Mutating a nanobody against NosL

The target is the nitrous oxide reductase accessory protein NosL from Campylobacterota: MQKKLLISLTLASIMLIGCANNDTKPTTKKFERFQTVAIEKTTMLQSGKDKYSCPECGMKLPMFYKTNHSATSNGKVKQYCSIHCLVEDKSIKKSNIKDMKVVAIDSLKFISVKDAIYVVGSEKKGTMSGLSKYAFEGRMSARRFVKEHQGRVMSFDEAYEYALKDFAH

The starting nanobody, numbered sequentially rather than by an antibody scheme: QVQLVESGGGLVQPGGSLRLSCAASGSISSVDLMGWYRQAPGEQRESVASMTDGGSTKYADSVKGRFTISRDNAKNTVALQMNSLKPEDTAVYYCHASVETPRFYGGYWGQGTQVTVSS

Here is the predicted structure of the unmutated complex.
């Protein structure tokens, strides 16, 4: 067939490009991580030299985006990899914290922690804490997550109290 | 617990070179990202270079072409070759690792090593 001969010439070119391409790539561990969101789907709130890193623990914010929090800390906007690092800044370092927000994993948007529905203790591994905490905008999304992955629905204040225990003796 | 130990800092003249090294040890299922940060007095800590377990690298613009990061995944070590050093490279350098433990994902810092570039 004449089309097959033209495709064969194209395949020879593709085969040369294909030799440069990894056509048998195994998935990387990075793509298997539940918390990771592609950088183009994230919102980065910090500015300056290291806007992609949690200022407390250094973890890369897109890699752990589904647990990200933000606040104004001593007049400067900070973005944390998790509630653990927000608790560290607010309760341990005693920074003046205002305007606390969390990524809602059902919308990938930052929402006020007051409006967030937390699921605490699901089987999805946490960030900086052995007790996971994921936030939702919608109550139905949170209930579905609990059905699929366990955990208990809590307010921000209750989740914060559990996160404080990360720093207890 | 996870521990990071750095070595290789010191005093060097402008134009000189240093090699930093860091090893991660402890209860680690995998080491996802290793890298280097630095902090000068009165400044915010800033990322210098990082490398994923798959070999993908990132560098701060201020060090591109002068610094090279490398990793030995079998030993959970990371190194930073620093060439053409300038006085503005003077800082405490911190190793950083993002790891998966059996229970959670965590970020860890080394104790820091001083690099001083001065004539």
């Amino acid at each position: 067939m004449q089309k097959k001969l033209l495709i064969s010439l194209t395949l020879a070119s593709i085969m040369l490009i294909g030799c440069a391409n990894n056509d048998t790539k195994p998935t990387t561990k990075k793509f298997e991580r539940f918390q990771t969101v592609a950088i183009e789907k994230t919102t980065m709130l910090q500015s300056g030299k290291d806007k992609y890193s949690c200022p407390e623990c250094g973890m890369k914010l897109p890699m752990f985006y589904k647990t990200n929090h933000s606040a104004t800390s001593n007049g400067k906007v900070k973005q944390y990899c998790s509630i653990h690092c927000l608790v560290e800044d607010k309760s341990i370092k005693k920074s003046n914290i205002k305007d606390m927000k969390v990524v809602a994993i059902d919308s990938l948007k930052f929402i006020s922690v007051k409006d967030a529905i937390y699921v605490v203790g699901s089987e999805k591994k946490g960030t900086m804490s052995g007790l996971s905490k994921y936030a939702f905008e919608g109550r139905m999304s949170a209930r579905r997550f609990v059905k699929e992955h366990q955990g208990r629905v809590m307010s921000f204040d209750e989740a914060y109290e559990y996160a404080l225990k990360d720093f207890a003796h | 617990q996870v521990q990071l130990v750095e070595s290789g800092g010191g005093l060097v003249q402008p134009g000189g070179s240093l090699r930093l090294s860091c090893a991660a040890s402890g209860s680690i299922s995998s080491v996802d990202l290793m890298g280097w940060y630095r902090q000068a007095p009165g400044e915010q800590r800033e990322s210098v270079a990082s490398m994923t377990d798959g070999g993908s690298t990132k560098y701060a613009d201020s060090v591109k072409g002068r610094f090279t990061i490398s990793r030995d995944n079998a030993k959970n070590t990371v190194a930073l070759q620093m060439n053409s050093l300038k006085p503005e490279d003077t800082a405490v350098y911190y190793c950083h690792a993002s790891v998966e433990t059996p229970r959670f994902y965590g970020g860890y810092w080394g104790q820091g090593t001083q690099v001083t570039v001065s004539s």

All structures and binding effects here came from computation, not measurement.

1. R103→F/F104→V changed CDR3, where R103 grazed target K125 and G130 while F104 lay against target M128, S129 and G130. One would expect this variant to bind far more weakly than the starting design. No reliable pose emerged, so lost packing at 104 is only a possible explanation.

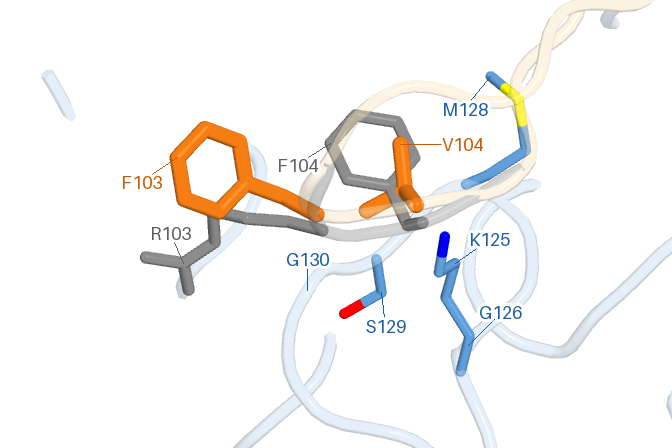
R103→F/F104→V near target K125 and M128–G130, with old side chains gray, new ones orange and target residues blue. Each close-up shows one of several predicted models, with close polar atoms joined by dashes; the text goes by what most predictions agree on, which may be fewer bonds.

2. Y105→K/G106→V replaced a tyrosine that contacted target R33, Q35, F64 and K125 and made backbone hydrogen bonds to G126 and M128; the glycine brushed target M59 and M128. The pair was predicted to be very detrimental. The binder could not be placed confidently, perhaps because lysine put a positive charge between target R33 and K125.

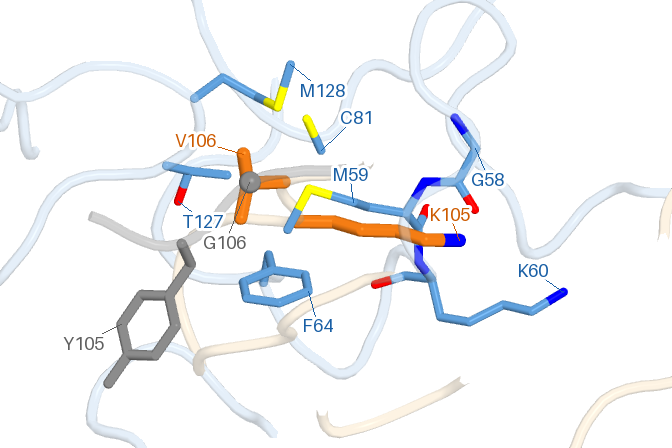
Y105→K/G106→V laid onto the earlier pose, near target M59, F64 and M128.

3. D32→P removed a CDR1 salt bridge to target R33. This sequence bound more tightly in the model and became the running best. Proline packed against target R33 and M63, binder L33 also reached M63, and binder D53 took over the salt bridge. The binder apparently gained nonpolar contact without leaving the arginine unpaired.

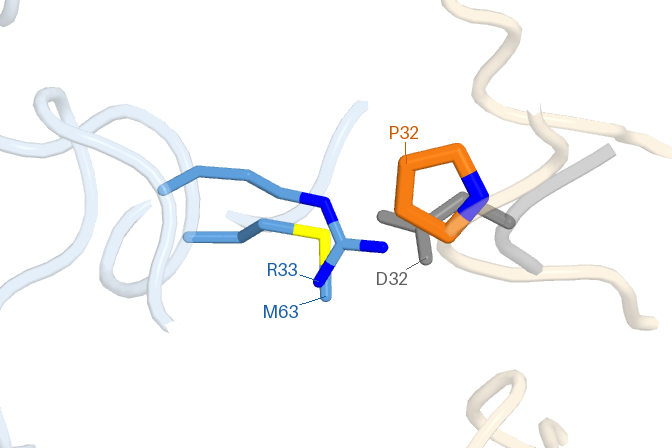
D32→P beside target R33 and M63.

4. K58→I/S98→A changed a CDR2 lysine that skimmed target Y52 and a CDR3 serine resting on target F64. The predicted interaction was reinforced, and both mutations were kept. I58 had no stable contact, while A98 touched target M59 as well as F64. Alanine plausibly suits that greasy patch better than a hydroxyl does, though neither mutation was tested alone.

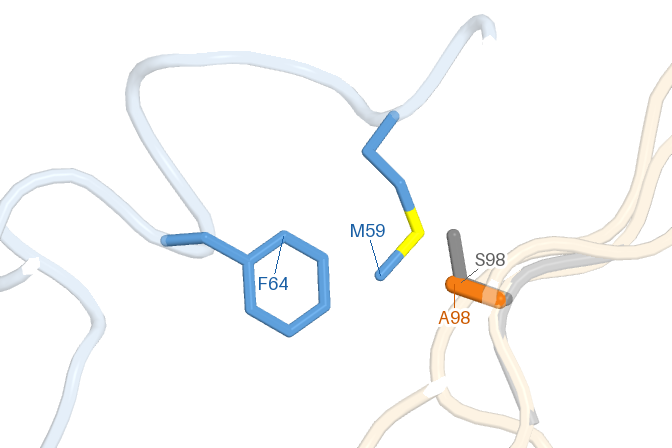
S98→A beside target M59 and F64.

5. G54→Y/E100→I replaced a CDR2 glycine with no lasting contact and the CDR3 glutamate paired with target K125. One would expect much weaker binding than with the running best. The pose shifted, Y54 only grazed target I14 and T28, and I100 packed on K125 without balancing its charge. Losing the salt bridge probably contributed.

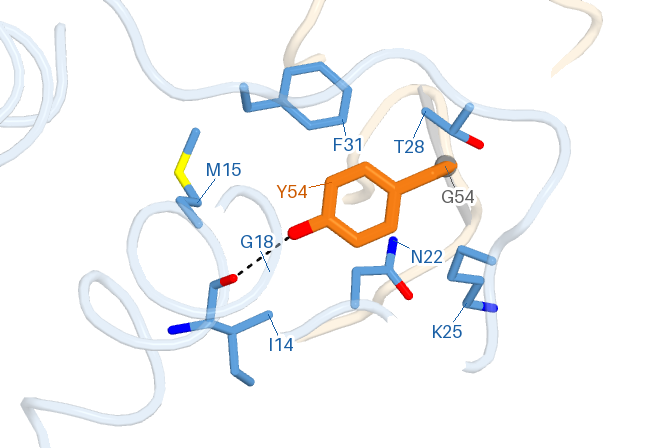
G54→Y with the old binder laid onto the new pose, near target I14 and T28.

6. F104→R/G106→Y changed the phenylalanine on target M128–G130 and the glycine brushing target M59 and M128. The pair was predicted to be beneficial and joined the running best. R104 still packed on S129 and G130 and hydrogen-bonded to the M128 backbone, while Y106 packed on M128. Together they seem to serve both the loop's polar backbone and its nonpolar methionine.

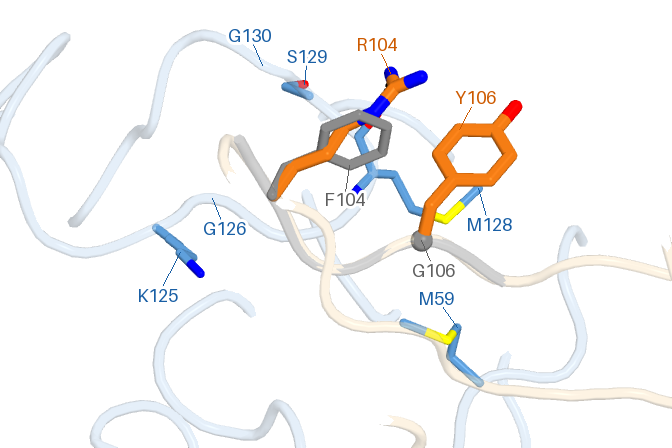
F104→R/G106→Y beside target M128, S129 and G130.

7. P32→L/R104→F replaced the proline on target R33 and M63 and the arginine bonded to target M128. The modelled sequence bound more loosely than the running best. L32 additionally reached target F64, but the pose moved, the hydrogen bond from 104 vanished, and binder Y105 left target R33. Either mutation could be responsible.

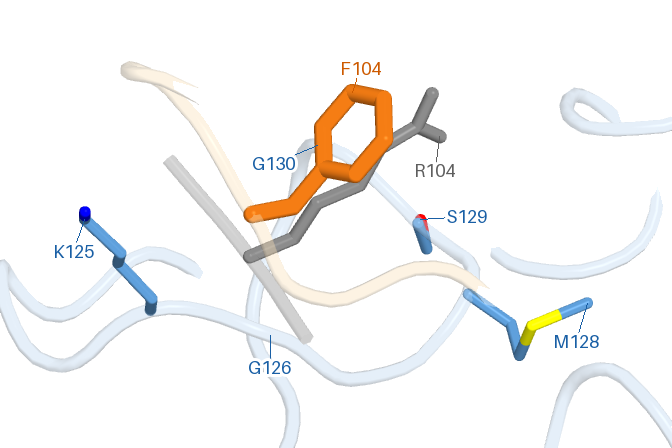
R104→F beside target M128, S129 and G130.

8. H96→N/G107→F altered a histidine that hydrogen-bonded to the target C57 backbone and packed on G58 and M59, plus a glycine just touching target M59 and M128. The computed interaction was undermined. N96 made no steady contact, and F107 now lay against target C57–M59. The ring apparently could not make up for the histidine's lost contacts.

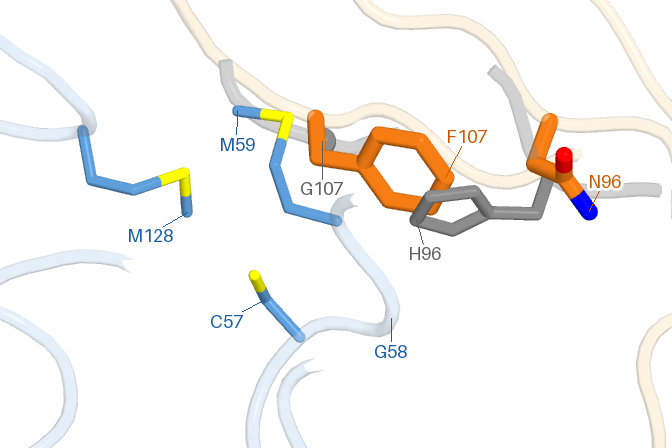
H96→N/G107→F beside target C57, G58 and M59.

9. S30→A/G107→Y changed a CDR1 serine with no regular contact and that same glycine. One would expect binding far weaker than the running best's. Y107 hydrogen-bonded to target E88 and the E56 backbone, but the pose shifted and binder R104 lost its bond to M128. A30 remained out of contact, so the ring likely made its contacts at the expense of the overall fit.

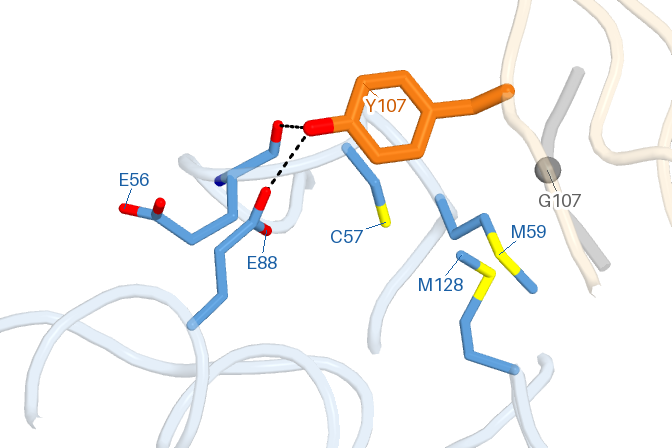
G107→Y among target E56, C57, E88 and M128.

10. A98→L/R104→E replaced the alanine on target M59 and F64 and the arginine on target M128–G130. This was predicted to be strongly detrimental. L98 reached target M63 while binder P32 lost it, and E104 bonded to the S129 and G130 backbone instead of M128. Crowding or the charge reversal might be responsible, but the contacts hardly explain so large a drop.

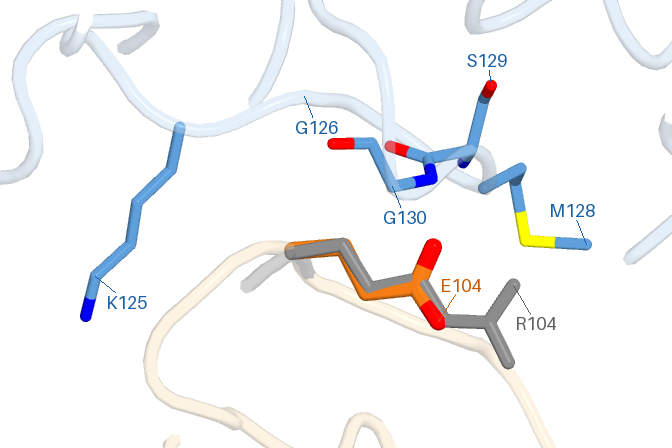
R104→E beside target M128, S129 and G130.

11. L33→F/R103→S changed the CDR1 leucine against target K60 and M63 and an arginine that only skimmed the target's K125–G130 loop. In the prediction, this sequence bound more loosely. F33 kept the same partners and S103 stayed marginal, so the contacts offer no clear reason.

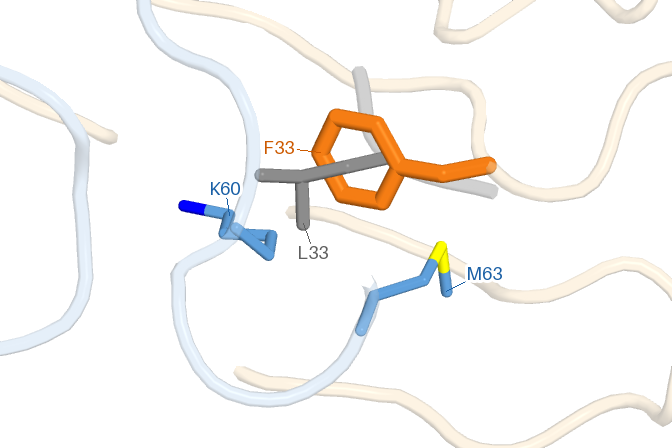
L33→F beside target K60 and M63.

12. Y105→V/Y106→N removed two rings, the first against target R33, Q35, F64 and K125 and the second on target M128. The modelled interaction was weakened. V105 kept the backbone hydrogen bonds but packed only on M59 and F64, while N106 touched M128 and bonded to its backbone. The smaller side chains probably covered too little surface.

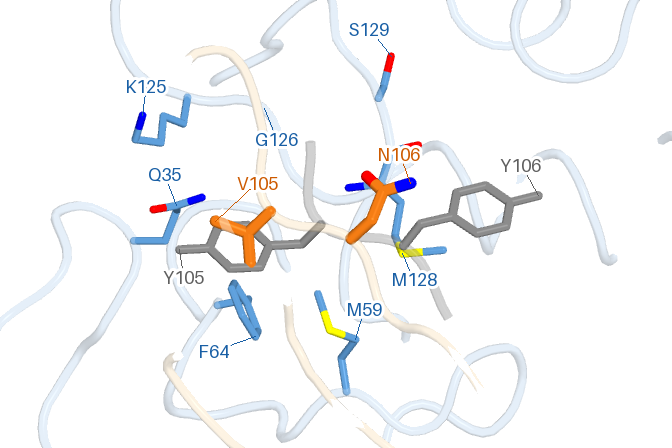
Y105→V/Y106→N near target M59, F64 and M128.

13. S30→A/Y105→F changed the non-contacting serine and took the hydroxyl off the tyrosine on target R33, Q35, F64 and K125. One would expect about the same affinity, and the running best stayed. F105 kept all the tyrosine's contacts, suggesting that the ring matters more than the hydroxyl. A30 merely brushed target R33, and its apparent harmlessness points further to G107→Y in variant 9.

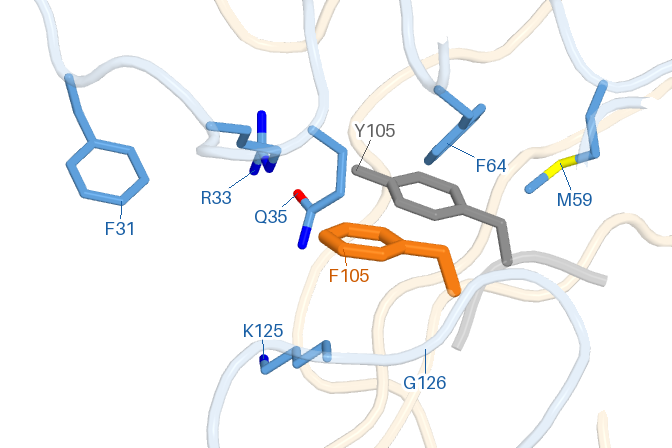
Y105→F among target R33, Q35, F64 and K125.

14. Y106→H/G107→D replaced the tyrosine on target M128 and the glycine near target M59 and M128. The pair was predicted to be highly detrimental. The binder took a different pose, with H106 scarcely reaching M128 and D107 against target C57. Reduced methionine packing or poor tolerance of a side chain at 107 could explain it.

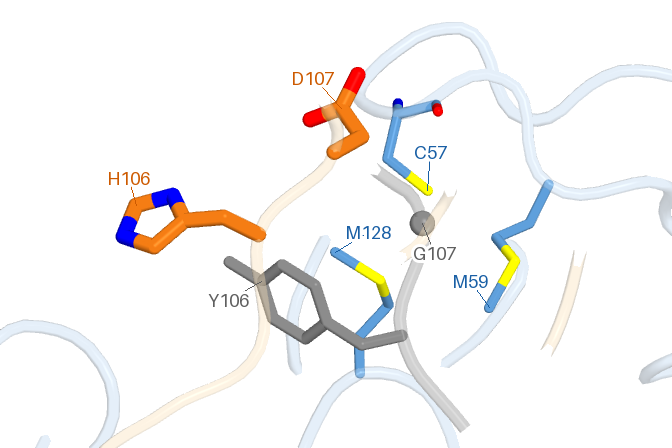
Y106→H/G107→D near target C57, M59 and M128.

15. L33→R/E100→H changed the leucine on target K60 and M63 and the glutamate paired with target K125. The sequence was computed to bind far more loosely. No dependable pose was found. Putting a positive charge near one lysine while removing the negative charge from beside another is a plausible cause.

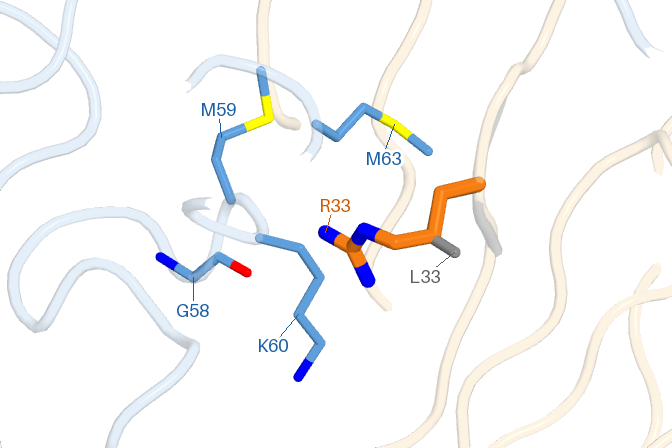
L33→R laid onto the earlier pose, near target K60 and M63.

16. P32→S/A98→L replaced the proline on target R33 and M63 and the alanine on target M59 and F64. The predicted interaction suffered. S32 hydrogen-bonded to R33 and L98 kept alanine's partners, but the pose shifted and neither binder residue 32 nor 33 still packed on M63. Uncovering that methionine may have been the cost.

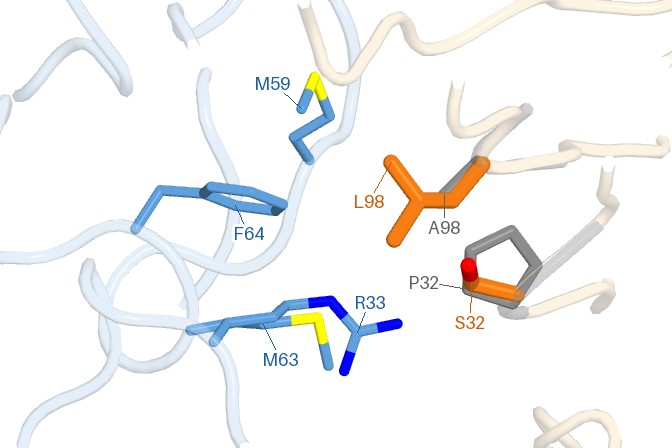
P32→S/A98→L with the old binder laid onto the new pose, near target R33, M59, M63 and F64.

17. T52→S/R103→P changed a CDR2 threonine grazing target M63 and the arginine skimming the target's K125–G130 loop. One would expect binding about as tight as with the running best, which was retained. S52 had no steady contact, while P103 touched target G130 and gained a backbone hydrogen bond with G126. Binder T101 lost its bond to K125, so the small changes may have cancelled.

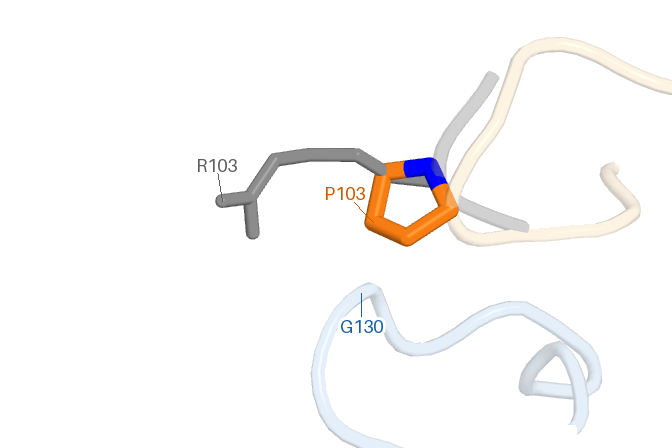
R103→P beside target G130.

18. L33→W/P102→D replaced the leucine on target K60 and M63 and a CDR3 proline just touching target K125. This was predicted to be very detrimental. W33 kept the same partners, D102 formed no salt bridge, and binder R104 lost its bond to M128. Excess bulk at 33 or a loosened CDR3 is possible, but the contacts don't settle it.

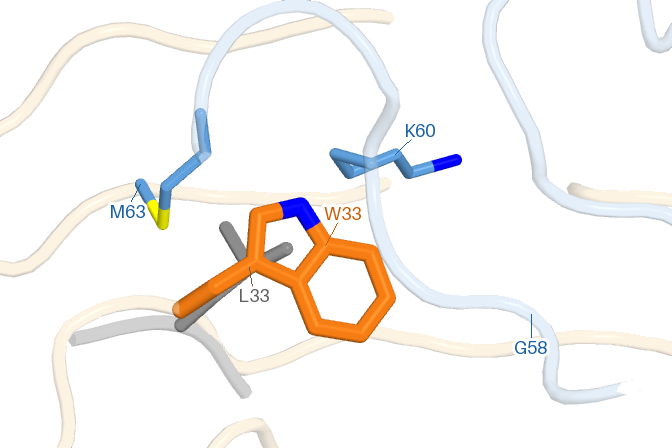
L33→W beside target G58, K60 and M63.

The best design overall was variant 6, carrying D32→P/K58→I/S98→A/F104→R/G106→Y and predicted to bind far better than the start: QVQLVESGGGLVQPGGSLRLSCAASGSISSVPLMGWYRQAPGEQRESVASMTDGGSTIYADSVKGRFTISRDNAKNTVALQMNSLKPEDTAVYYCHAAVETPRRYYGYWGQGTQVTVSS

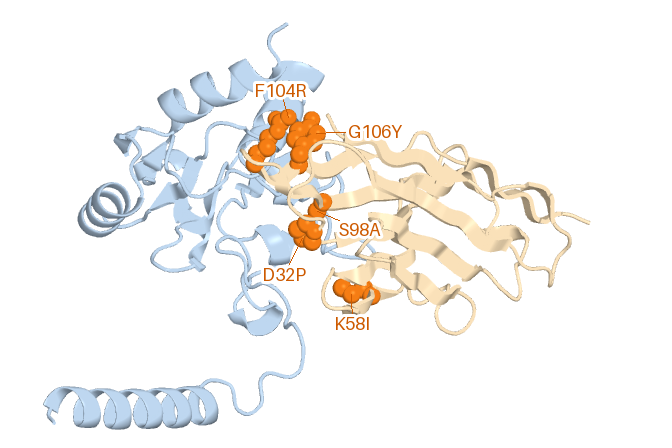
The final complex, with the target pale blue, the binder pale orange and side chains differing from the start as orange spheres.

The predictions favor compact nonpolar residues over the target's M59, M63 and F64, supplied by binder P32, L33 and A98, along with acidic partners for target R33 and K125, supplied by binder D53 and E100. They favor an aromatic ring at binder 105, either tyrosine or phenylalanine, and the R104/Y106 pair along target M128–G130. Binder H96 holds target C57–M59, and framework residues Y37, R45, E46, S47 and W109, never mutated here, contact the target's K49–K60 stretch. Binder positions 30, 52 and 103 appeared to tolerate some change.

The predictions argue against larger residues at binder 33 or 98, replacing G107, losing the charge at 100, or removing the ring at 105, although each was tested only alongside another mutation. Extra contacts did not help when they came with a shifted pose and the loss of existing ones.